# Nanobody binder for the DUF4314 domain-containing protein from Ruminococcus

## Sequences

Target, DUF4314 domain-containing protein (possibly one domain of it): MRITSRNEVESYRSRYPAGTRICCDCMSDDPRPVPPGTTGTVIGVDDMCSIMVSWDNGQGLSLVPGVDSFHVISQEENISESPDMGMQL

Starting binder, a nanobody (VHH): QVQLQESGGGLVQAGSSLRLACAATGSLSNFLSLGWYRQAPGKQRGMVAIIKSDGSTDYADSVKGRFTISRDNAKNTVYLQMNSLKPEDTATYYCHALEFSPGSPSGRKQNYWGQGTQVTVSS

Modelled complex:
Amino acid sequence: MRITSRNEVESYRSRYPAGTRICCDCMSDDPRPVPPGTTGTVIGVDDMCSIMVSWDNGQGLSLVPGVDSFHVISQEENISESPDMGMQL
Amino acid sequence: QVQLQESGGGLVQAGSSLRLACAATGSLSNFLSLGWYRQAPGKQRGMVAIIKSDGSTDYADSVKGRFTISRDNAKNTVYLQMNSLKPEDTATYYCHALEFSPGSPSGRKQNYWGQGTQVTVSS
């Protein structure tokens, strides 16, 4: 039985907030997989830890952590005017 | 496979009500959630209201007490009743459906989006 705790969901939501740019690396056992290299924008993480993505190619498949391979593509250390300027780390 | 079509948007004055409808082609019996998201220019698309397959609902804090989501299984339609509209509610409203993706590994989901309907609330 899969048990999805509030702490686990909150951890994924912290790691993959809405607006995160993400790349699919492998989604091999879907009948219509998101192709490797496709990029998209995270919409959110649901209560079952699926990462909802608006893929740039128009597909709507979620990412399943532990099944699909993916990575965050914003590799400029997140230096833009966006929210990383909050509290001192 | 599932197609969503929104209707009911428009230009209204602050304090007015609107009712959005989302008609689905295909089966809604497999859904995990149906709902409404909205996006104003320059903002991320954000959740407004969700109804889950068990009948439970969730709302953004900014719309609680003013908006009500409901579903009519007989018509394959989900509704958003929007009362006491504010200029801040101005956005494109998107119908959203989530289901388990057919033929995919356990746990993979498919998102569906409508084309959006514009709601504009003037002061």

Both chains are numbered sequentially from their first residue, so binder positions don't follow an antibody numbering scheme. A structure prediction model generated the structures and binding outcomes on this page; none of them is a measurement.

## The site

The target offers a mixed surface. Acidic residues D29, D30, D46, D47 and D68 supply negative charge, while M27, I43, M52, L61 and V64 supply greasy patches. Between them, G60 and S62 present backbone groups that can hydrogen-bond.

The starting binder covers this surface mostly with CDR3. Its R108 is the busiest residue: it forms salt bridges with the target's D29, D30 and D68, packs against M27, L61 and V64, and hydrogen-bonds to the backbone of S62. K109 pairs with D46, Q110 and N111 lie along G60, and S104 hydrogen-bonds to D30. Outside CDR3, K52 in CDR2 pairs with D47, and the framework residue W113 packs on I43.

Each trial below is compared with the baseline, the best design so far.

## Trial 1: S56->T/N111->H

S56, in CDR2, has no steady target contact. N111, in CDR3, packs on the target's M52 and G60 and hydrogen-bonds to G60 through both its backbone and its side chain. The model's verdict on this variant is neutral for binding, so the baseline stays as it is.

T56 still touches nothing steadily. H111 keeps the backbone pairing with G60, packs on I43, S54 and G60, and gains a side-chain hydrogen bond to the backbone of V53. R108 loses its salt bridge with D29. The gains and losses plausibly offset each other.

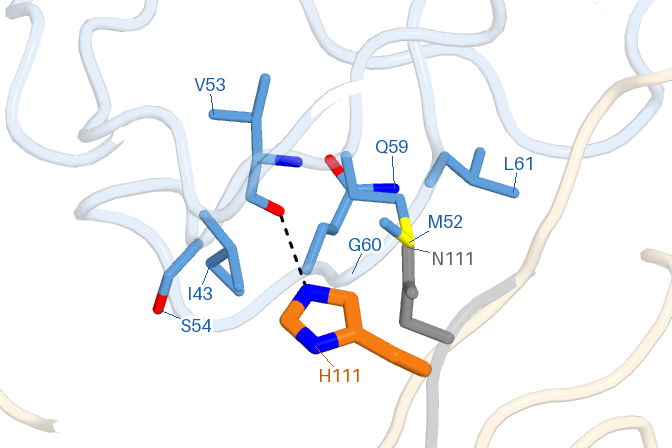
Close-up of N111->H near the target's I43, M52, V53 and G60, with the old side chain gray, the new one orange and the target's residues blue. In every panel, a dashed line is a polar contact in that particular model; some don't hold up in repeat predictions, and the text doesn't count them.

## Trial 2: S104->E/N111->Y

Both positions are in CDR3. S104 hydrogen-bonds to the target's D30, and N111 makes the G60 and M52 contacts described above. For S104->E/N111->Y, predicted binding to the target is far lower, and the baseline is kept.

The model finds no placement it trusts for either new side chain, so the contacts can't explain the drop. One likely problem is charge: E104 puts a negative group where serine faced the acidic D30. Y111 is also much bulkier than asparagine, and the trial doesn't separate the two.

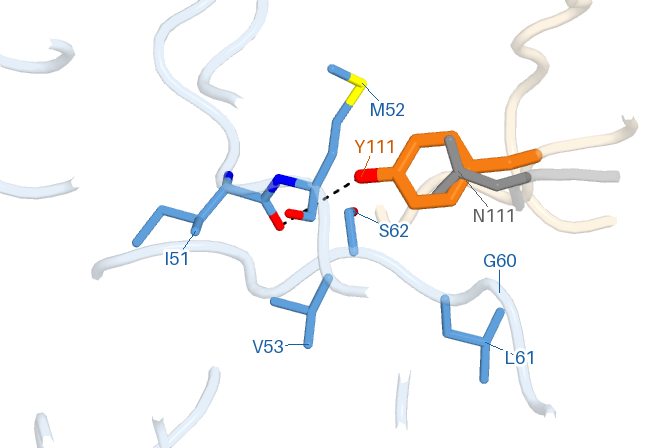
Close-up of N111->Y near the target's M52, G60, L61 and S62.

## Trial 3: F100->Y/P102->F

F100 and P102 are CDR3 residues without steady contacts to the target. Introducing F100->Y/P102->F into the binder leaves its predicted affinity for the target about unchanged. The baseline carries on.

Y100 still makes no steady contact, and F102 only grazes the target's P31. Elsewhere, S106 starts to pack on V67 while R108 loses its salt bridge with D29. Little changes at the two positions themselves, which fits the flat result.

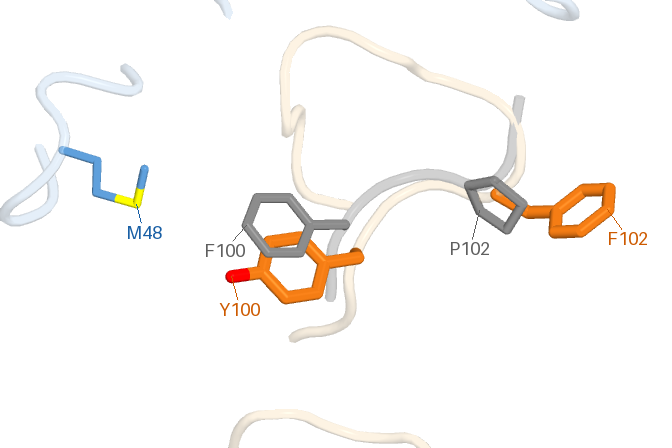
Close-up of F100->Y and P102->F, with the target's M48 drawn.

## Trial 4: S104->Y/Q110->T

S104 again starts from its hydrogen bond to the target's D30. Q110, near the end of CDR3, packs on G60 and L61. Given S104->Y/Q110->T, the model expects binding that is greatly diminished, and the baseline is unchanged.

Neither new residue is placed with confidence. Y104 is far larger than serine, so crowding is a reasonable guess. T110 is shorter than glutamine and may cover less of G60 and L61, but the pair can't be pulled apart here.

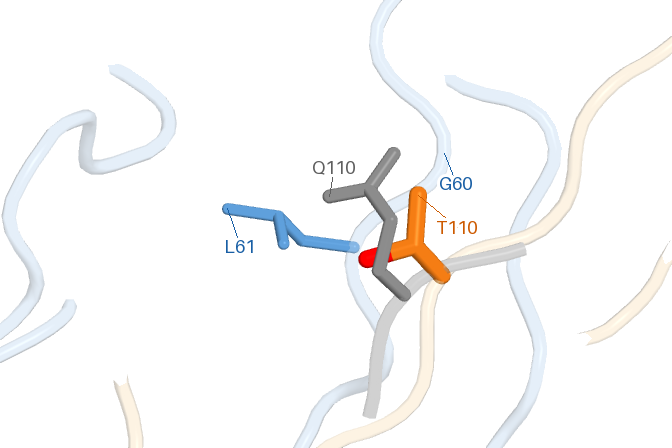
Close-up of Q110->T near the target's G60 and L61.

## Trial 5: G103->P/S104->N

G103 sits beside S104 in CDR3 and only just reaches the target's P31, while S104 holds D30. With G103->P/S104->N, predicted binding weakens plainly, and the baseline remains.

The model gives no reliable position for P103 or N104. Asparagine is polar like serine, so lost polarity is an unlikely cause. Proline is much more rigid than glycine and may restrict the loop, though N104's extra size could matter as well.

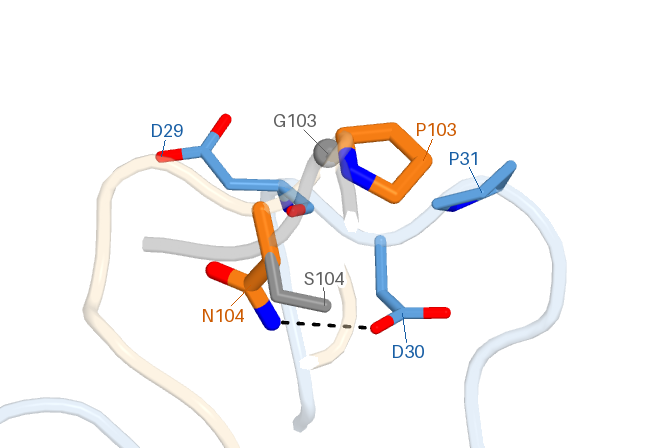
Close-up of G103->P and S104->N near the target's D29, D30 and P31.

## Trial 6: S104->T/G107->S

S104 keeps its bond to the target's D30 in the baseline, and G107, farther along CDR3, has no steady contact. The verdict for this variant is destabilizing for predicted binding, by a plain margin. The baseline stands.

Neither T104 nor S107 gets a trusted placement. Threonine keeps serine's hydroxyl and adds one methyl group, so the chemistry at 104 barely changes. The small added bulk there, or the loss of glycine's flexibility at 107, could be responsible.

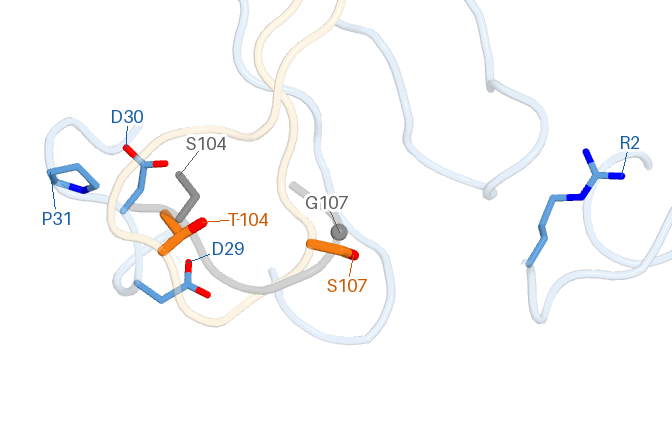
Close-up of S104->T and G107->S near the target's R2, D29, D30 and P31.

## Trial 7: E99->K/P105->T

E99 lies in CDR3 without a steady target contact. P105 packs on the target's D29. For E99->K/P105->T, predicted binding to the target is plainly higher, and this design becomes the new baseline.

T105 forms a backbone-to-backbone hydrogen bond with D29, while K99 still touches nothing steadily. Nearby, S101 now hydrogen-bonds to D30, S104 shifts its side-chain bond from D30 to the backbone of D29, and S106 packs on V67. K109 loses a backbone bond to S62. Replacing proline restores backbone hydrogen-bonding capacity, which may help the loop meet D29, but K99's share is unknown.

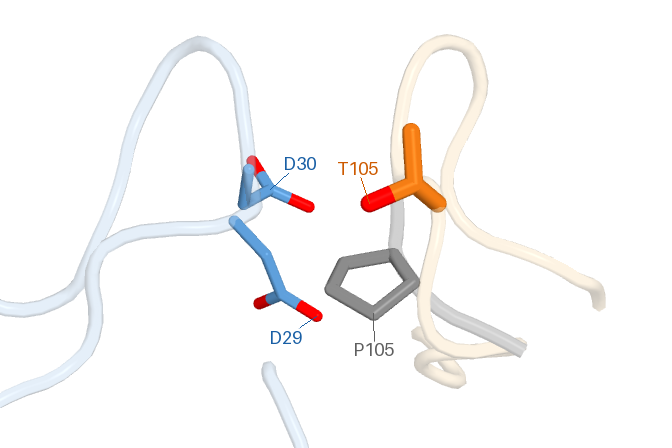
Close-up of P105->T near the target's D29 and D30.

## Trial 8: S101->Y/N111->H

In the new baseline, S101 hydrogen-bonds to the target's D30. N111 packs on M52, pairs with G60 through its backbone, and uses its side chain to bond to S62 and the backbone of G60. Introducing S101->Y/N111->H into the binder greatly decreases its predicted affinity for the target, so the baseline is retained.

Y101 keeps the D30 bond and adds packing on D30 and P31. H111 keeps the backbone pairing and packs on M52 and G60, but loses both side-chain bonds. S104 and T105 also lose their bonds to D29, and Y37 comes away from I43. The large tyrosine may gain its own contacts at the expense of its neighbors'.

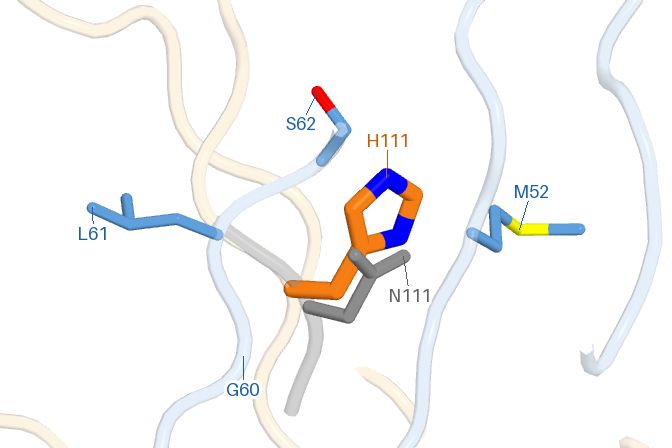
Close-up of N111->H near the target's M52, G60, L61 and S62.

## Trial 9: S104->K/R108->Y

S104 bonds to the backbone of the target's D29. R108 pairs with D29 and D68, packs on M27, D30, L61 and V64, and bonds to the backbone of S62. Given S104->K/R108->Y, the model expects binding that is severely diminished, and the baseline stays.

Neither replacement has a dependable pose. Tyrosine can pack but has no positive charge, so it can't replace arginine's salt bridges. K104 does bring positive charge near the acidic residues, yet it doesn't rescue the pair.

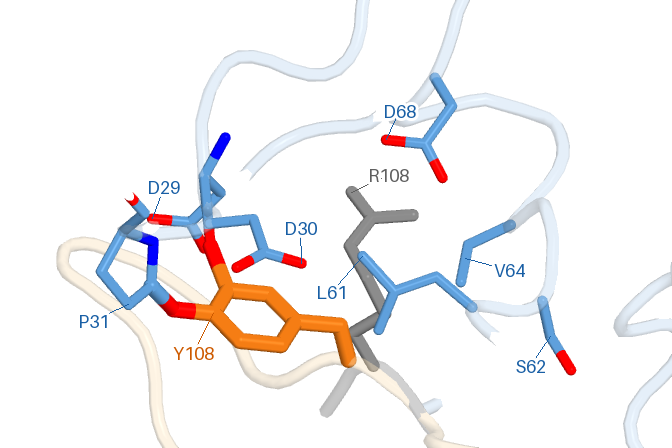
Close-up of R108->Y near the target's D29, D30, L61, S62, V64 and D68.

## Trial 10: S101->G/K109->R

S101 holds the target's D30. K109 pairs with D46, packs on M48 and S50, hydrogen-bonds to S50, and joins S62 backbone to backbone. With S101->G/K109->R, predicted binding weakens plainly, and the baseline goes forward unchanged.

G101 has no side chain to bond with D30. R109 keeps the D46 salt bridge, the M48 packing and the S62 backbone bond, but loses S50. S104 and T105 lose their D29 bonds, and S106 leaves V67. Since R109 preserves the charge pairing, the loss around D29 and D30 is the likelier cause.

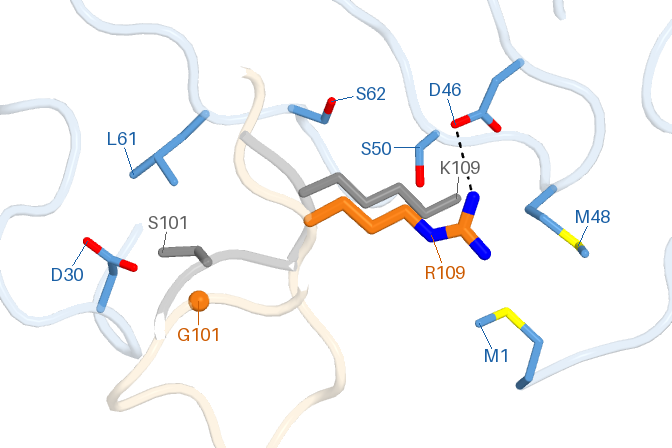
Close-up of S101->G and K109->R near the target's D30, D46, M48, S50 and S62.

## Trial 11: G103->P/T105->E

G103 lightly touches the target's D29 and P31, and T105 bonds to D29 backbone to backbone. The model's verdict is destabilizing for binding, again by a plain margin, and the baseline holds its place.

P103 now packs on P31, but E105 only brushes D29 and its backbone bond is gone. S104 also loses its bond to D29. Placing a negative glutamate beside an aspartate is probably unfavorable, although P103 may contribute too.

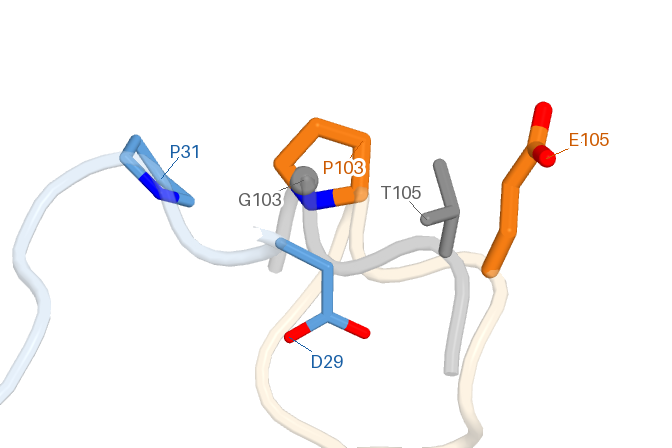
Close-up of G103->P and T105->E near the target's D29 and P31.

## Trial 12: L98->K/N111->P

L98, early in CDR3, makes slight contact with the target's D46. N111 has its backbone and side-chain bonds to G60 and its bond to S62. For L98->K/N111->P, predicted binding to the target is far lower, and the baseline is kept.

The model is unsure where both new residues go. Proline has less capacity for backbone hydrogen bonding and lacks asparagine's polar side chain, so it may well forfeit the G60 contacts. The effect of K98 can't be isolated.

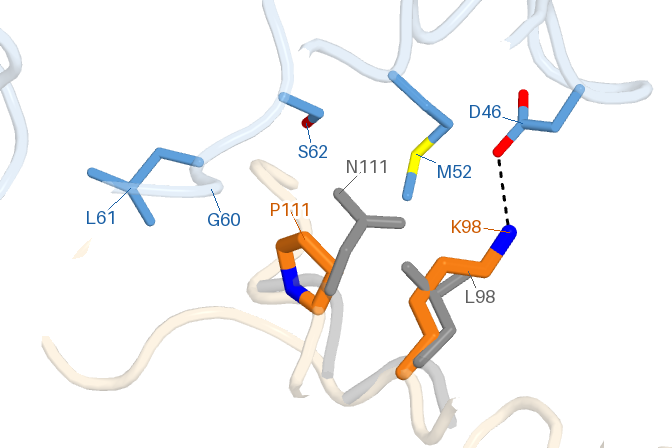
Close-up of L98->K and N111->P near the target's D46, M52, G60 and S62.

## Trial 13: S104->K/N111->K

S104 bonds to the backbone of the target's D29, and N111 again starts from its G60, S62 and M52 contacts. Introducing S104->K/N111->K into the binder sharply decreases its predicted affinity for the target. The baseline doesn't change.

Neither lysine is placed reliably. Both are longer than the residues they replace, and K111 puts a charge beside the greasy M52. Either could disturb the fit, and the contacts don't say which matters more.

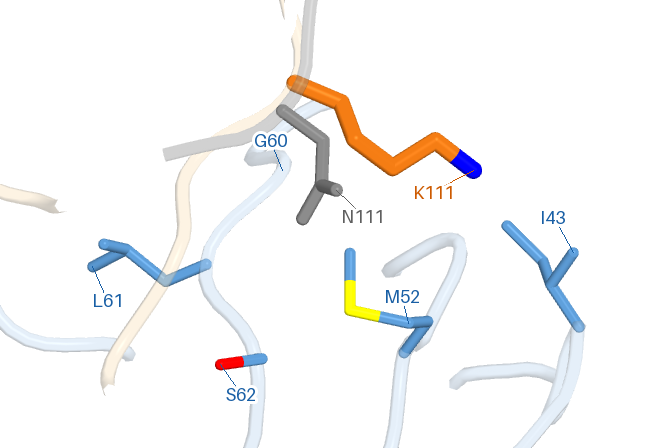
Close-up of N111->K near the target's I43, M52, G60, L61 and S62.

## Trial 14: K52->D/L98->A

K52, in CDR2, forms a salt bridge with the target's D47. L98 has only its slight contact with D46. Given K52->D/L98->A, the model expects binding that is plainly improved, and this design becomes the baseline.

Neither D52 nor A98 makes a steady target contact. The gain therefore comes despite a lost salt bridge, and the listed contacts don't explain it. Nor does the trial show which mutation helps.

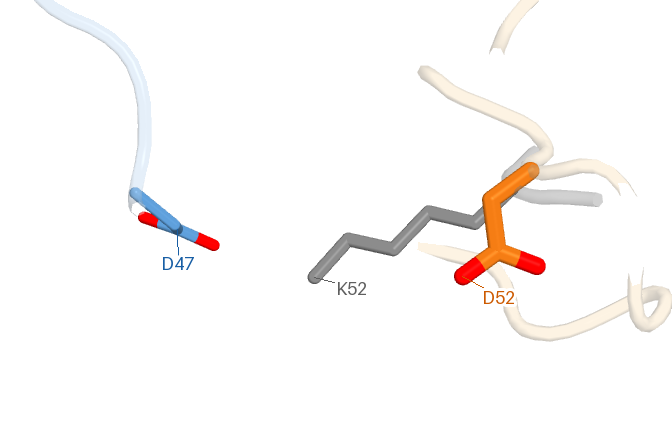
Close-up of K52->D near the target's D47.

## Trial 15: R108->H/Q110->T

R108 now pairs with the target's D29, D30 and D68, along with its usual packing and its bond to the backbone of S62. Q110 packs on G60 and L61. With R108->H/Q110->T, predicted binding holds roughly steady, and the baseline stays.

H108 packs on M27, D29, V64 and D68 and hydrogen-bonds to D68, while T110 only skims G60 and L61. S104 and S106 gain packing on D30 and D29, though S106's backbone bond to D29 is lost. Histidine can still offer polar contact to the aspartates, which may soften the loss of arginine.

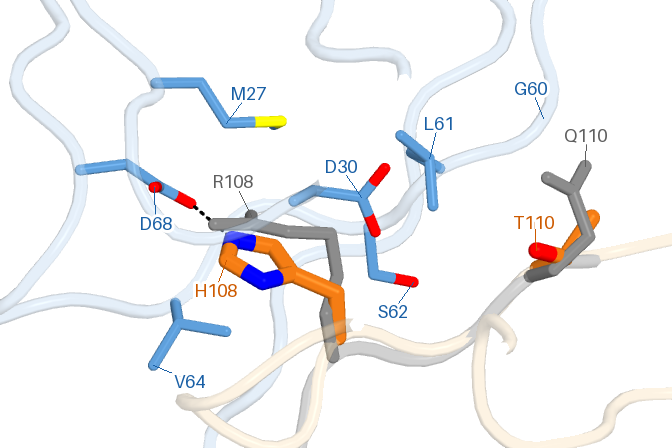
Close-up of R108->H and Q110->T near the target's M27, D30, G60, L61, V64 and D68.

## Trial 16: R108->Y/N111->F

R108 and N111 both start from their full sets of contacts, the first on the target's aspartates and the second on G60, S62 and M52. The verdict for this variant is strongly destabilizing for predicted binding, and the baseline remains.

No trusted pose emerges for either aromatic residue. Y108 can't form arginine's salt bridges, and F111 lacks the polar group that asparagine uses. Both losses are plausible causes.

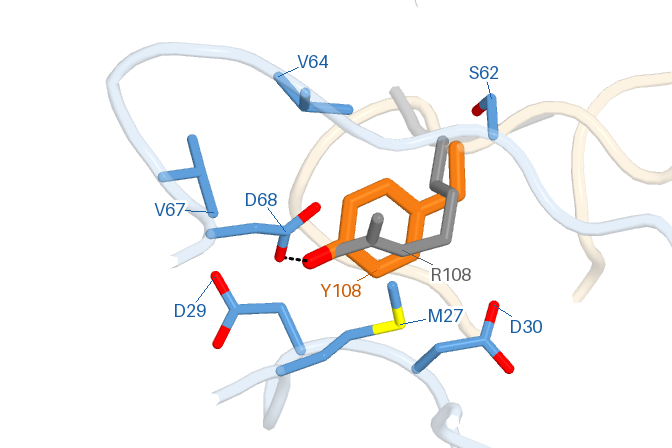
Close-up of R108->Y near the target's M27, D29, D30, S62, V64 and D68.

## The final design

The best design carries K52->D, L98->A, E99->K and P105->T: QVQLQESGGGLVQAGSSLRLACAATGSLSNFLSLGWYRQAPGKQRGMVAIIDSDGSTDYADSVKGRFTISRDNAKNTVYLQMNSLKPEDTATYYCHAAKFSPGSTSGRKQNYWGQGTQVTVSS

It is predicted to bind far better than the starting design, with moderate confidence in its interface.

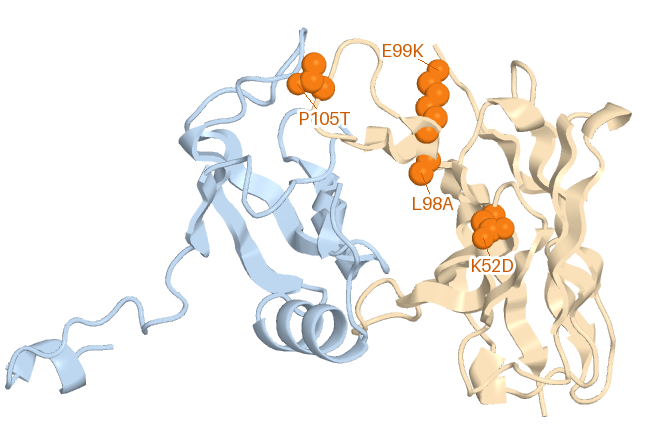
The whole final complex, with the target pale blue, the binder pale orange and the side chains that differ from the start shown as orange spheres.

## What this target wants from a binder

The predictions favor a CDR3 that brings positive charge to the aspartates and small polar residues to the loop around D29 and D30. R108 is the center of this arrangement. Tyrosine there accompanies a large drop in both trials, while histidine, tested with Q110->T, roughly holds level. A side chain that can both pack and make polar contact with D68 looks safest. K109 suits D46, and arginine keeps that pairing, though its only trial also removes S101.

Position 104 favors serine. Every replacement tried, whether acidic, basic, aromatic, or merely a little larger, comes with weaker predicted binding, always alongside a second mutation. S101 is also best left small and hydroxyl-bearing, with the same caution. At 105, threonine is favored over proline, and glutamate looks like a poor choice so close to D29.

N111 favors a compact polar side chain beside G60 and S62. Histidine is level in one pairing and far worse in another; tyrosine, phenylalanine, lysine and proline appear only in designs that fall sharply. Q110 seems more forgiving, since threonine is tolerated alongside R108->H.

Contact counting has limits here: K52->D/L98->A is favored without any new contact at either position. The safer course is to protect the 101 to 111 stretch, avoid bulk or negative charge near D29 and D30, and explore residues at its edges.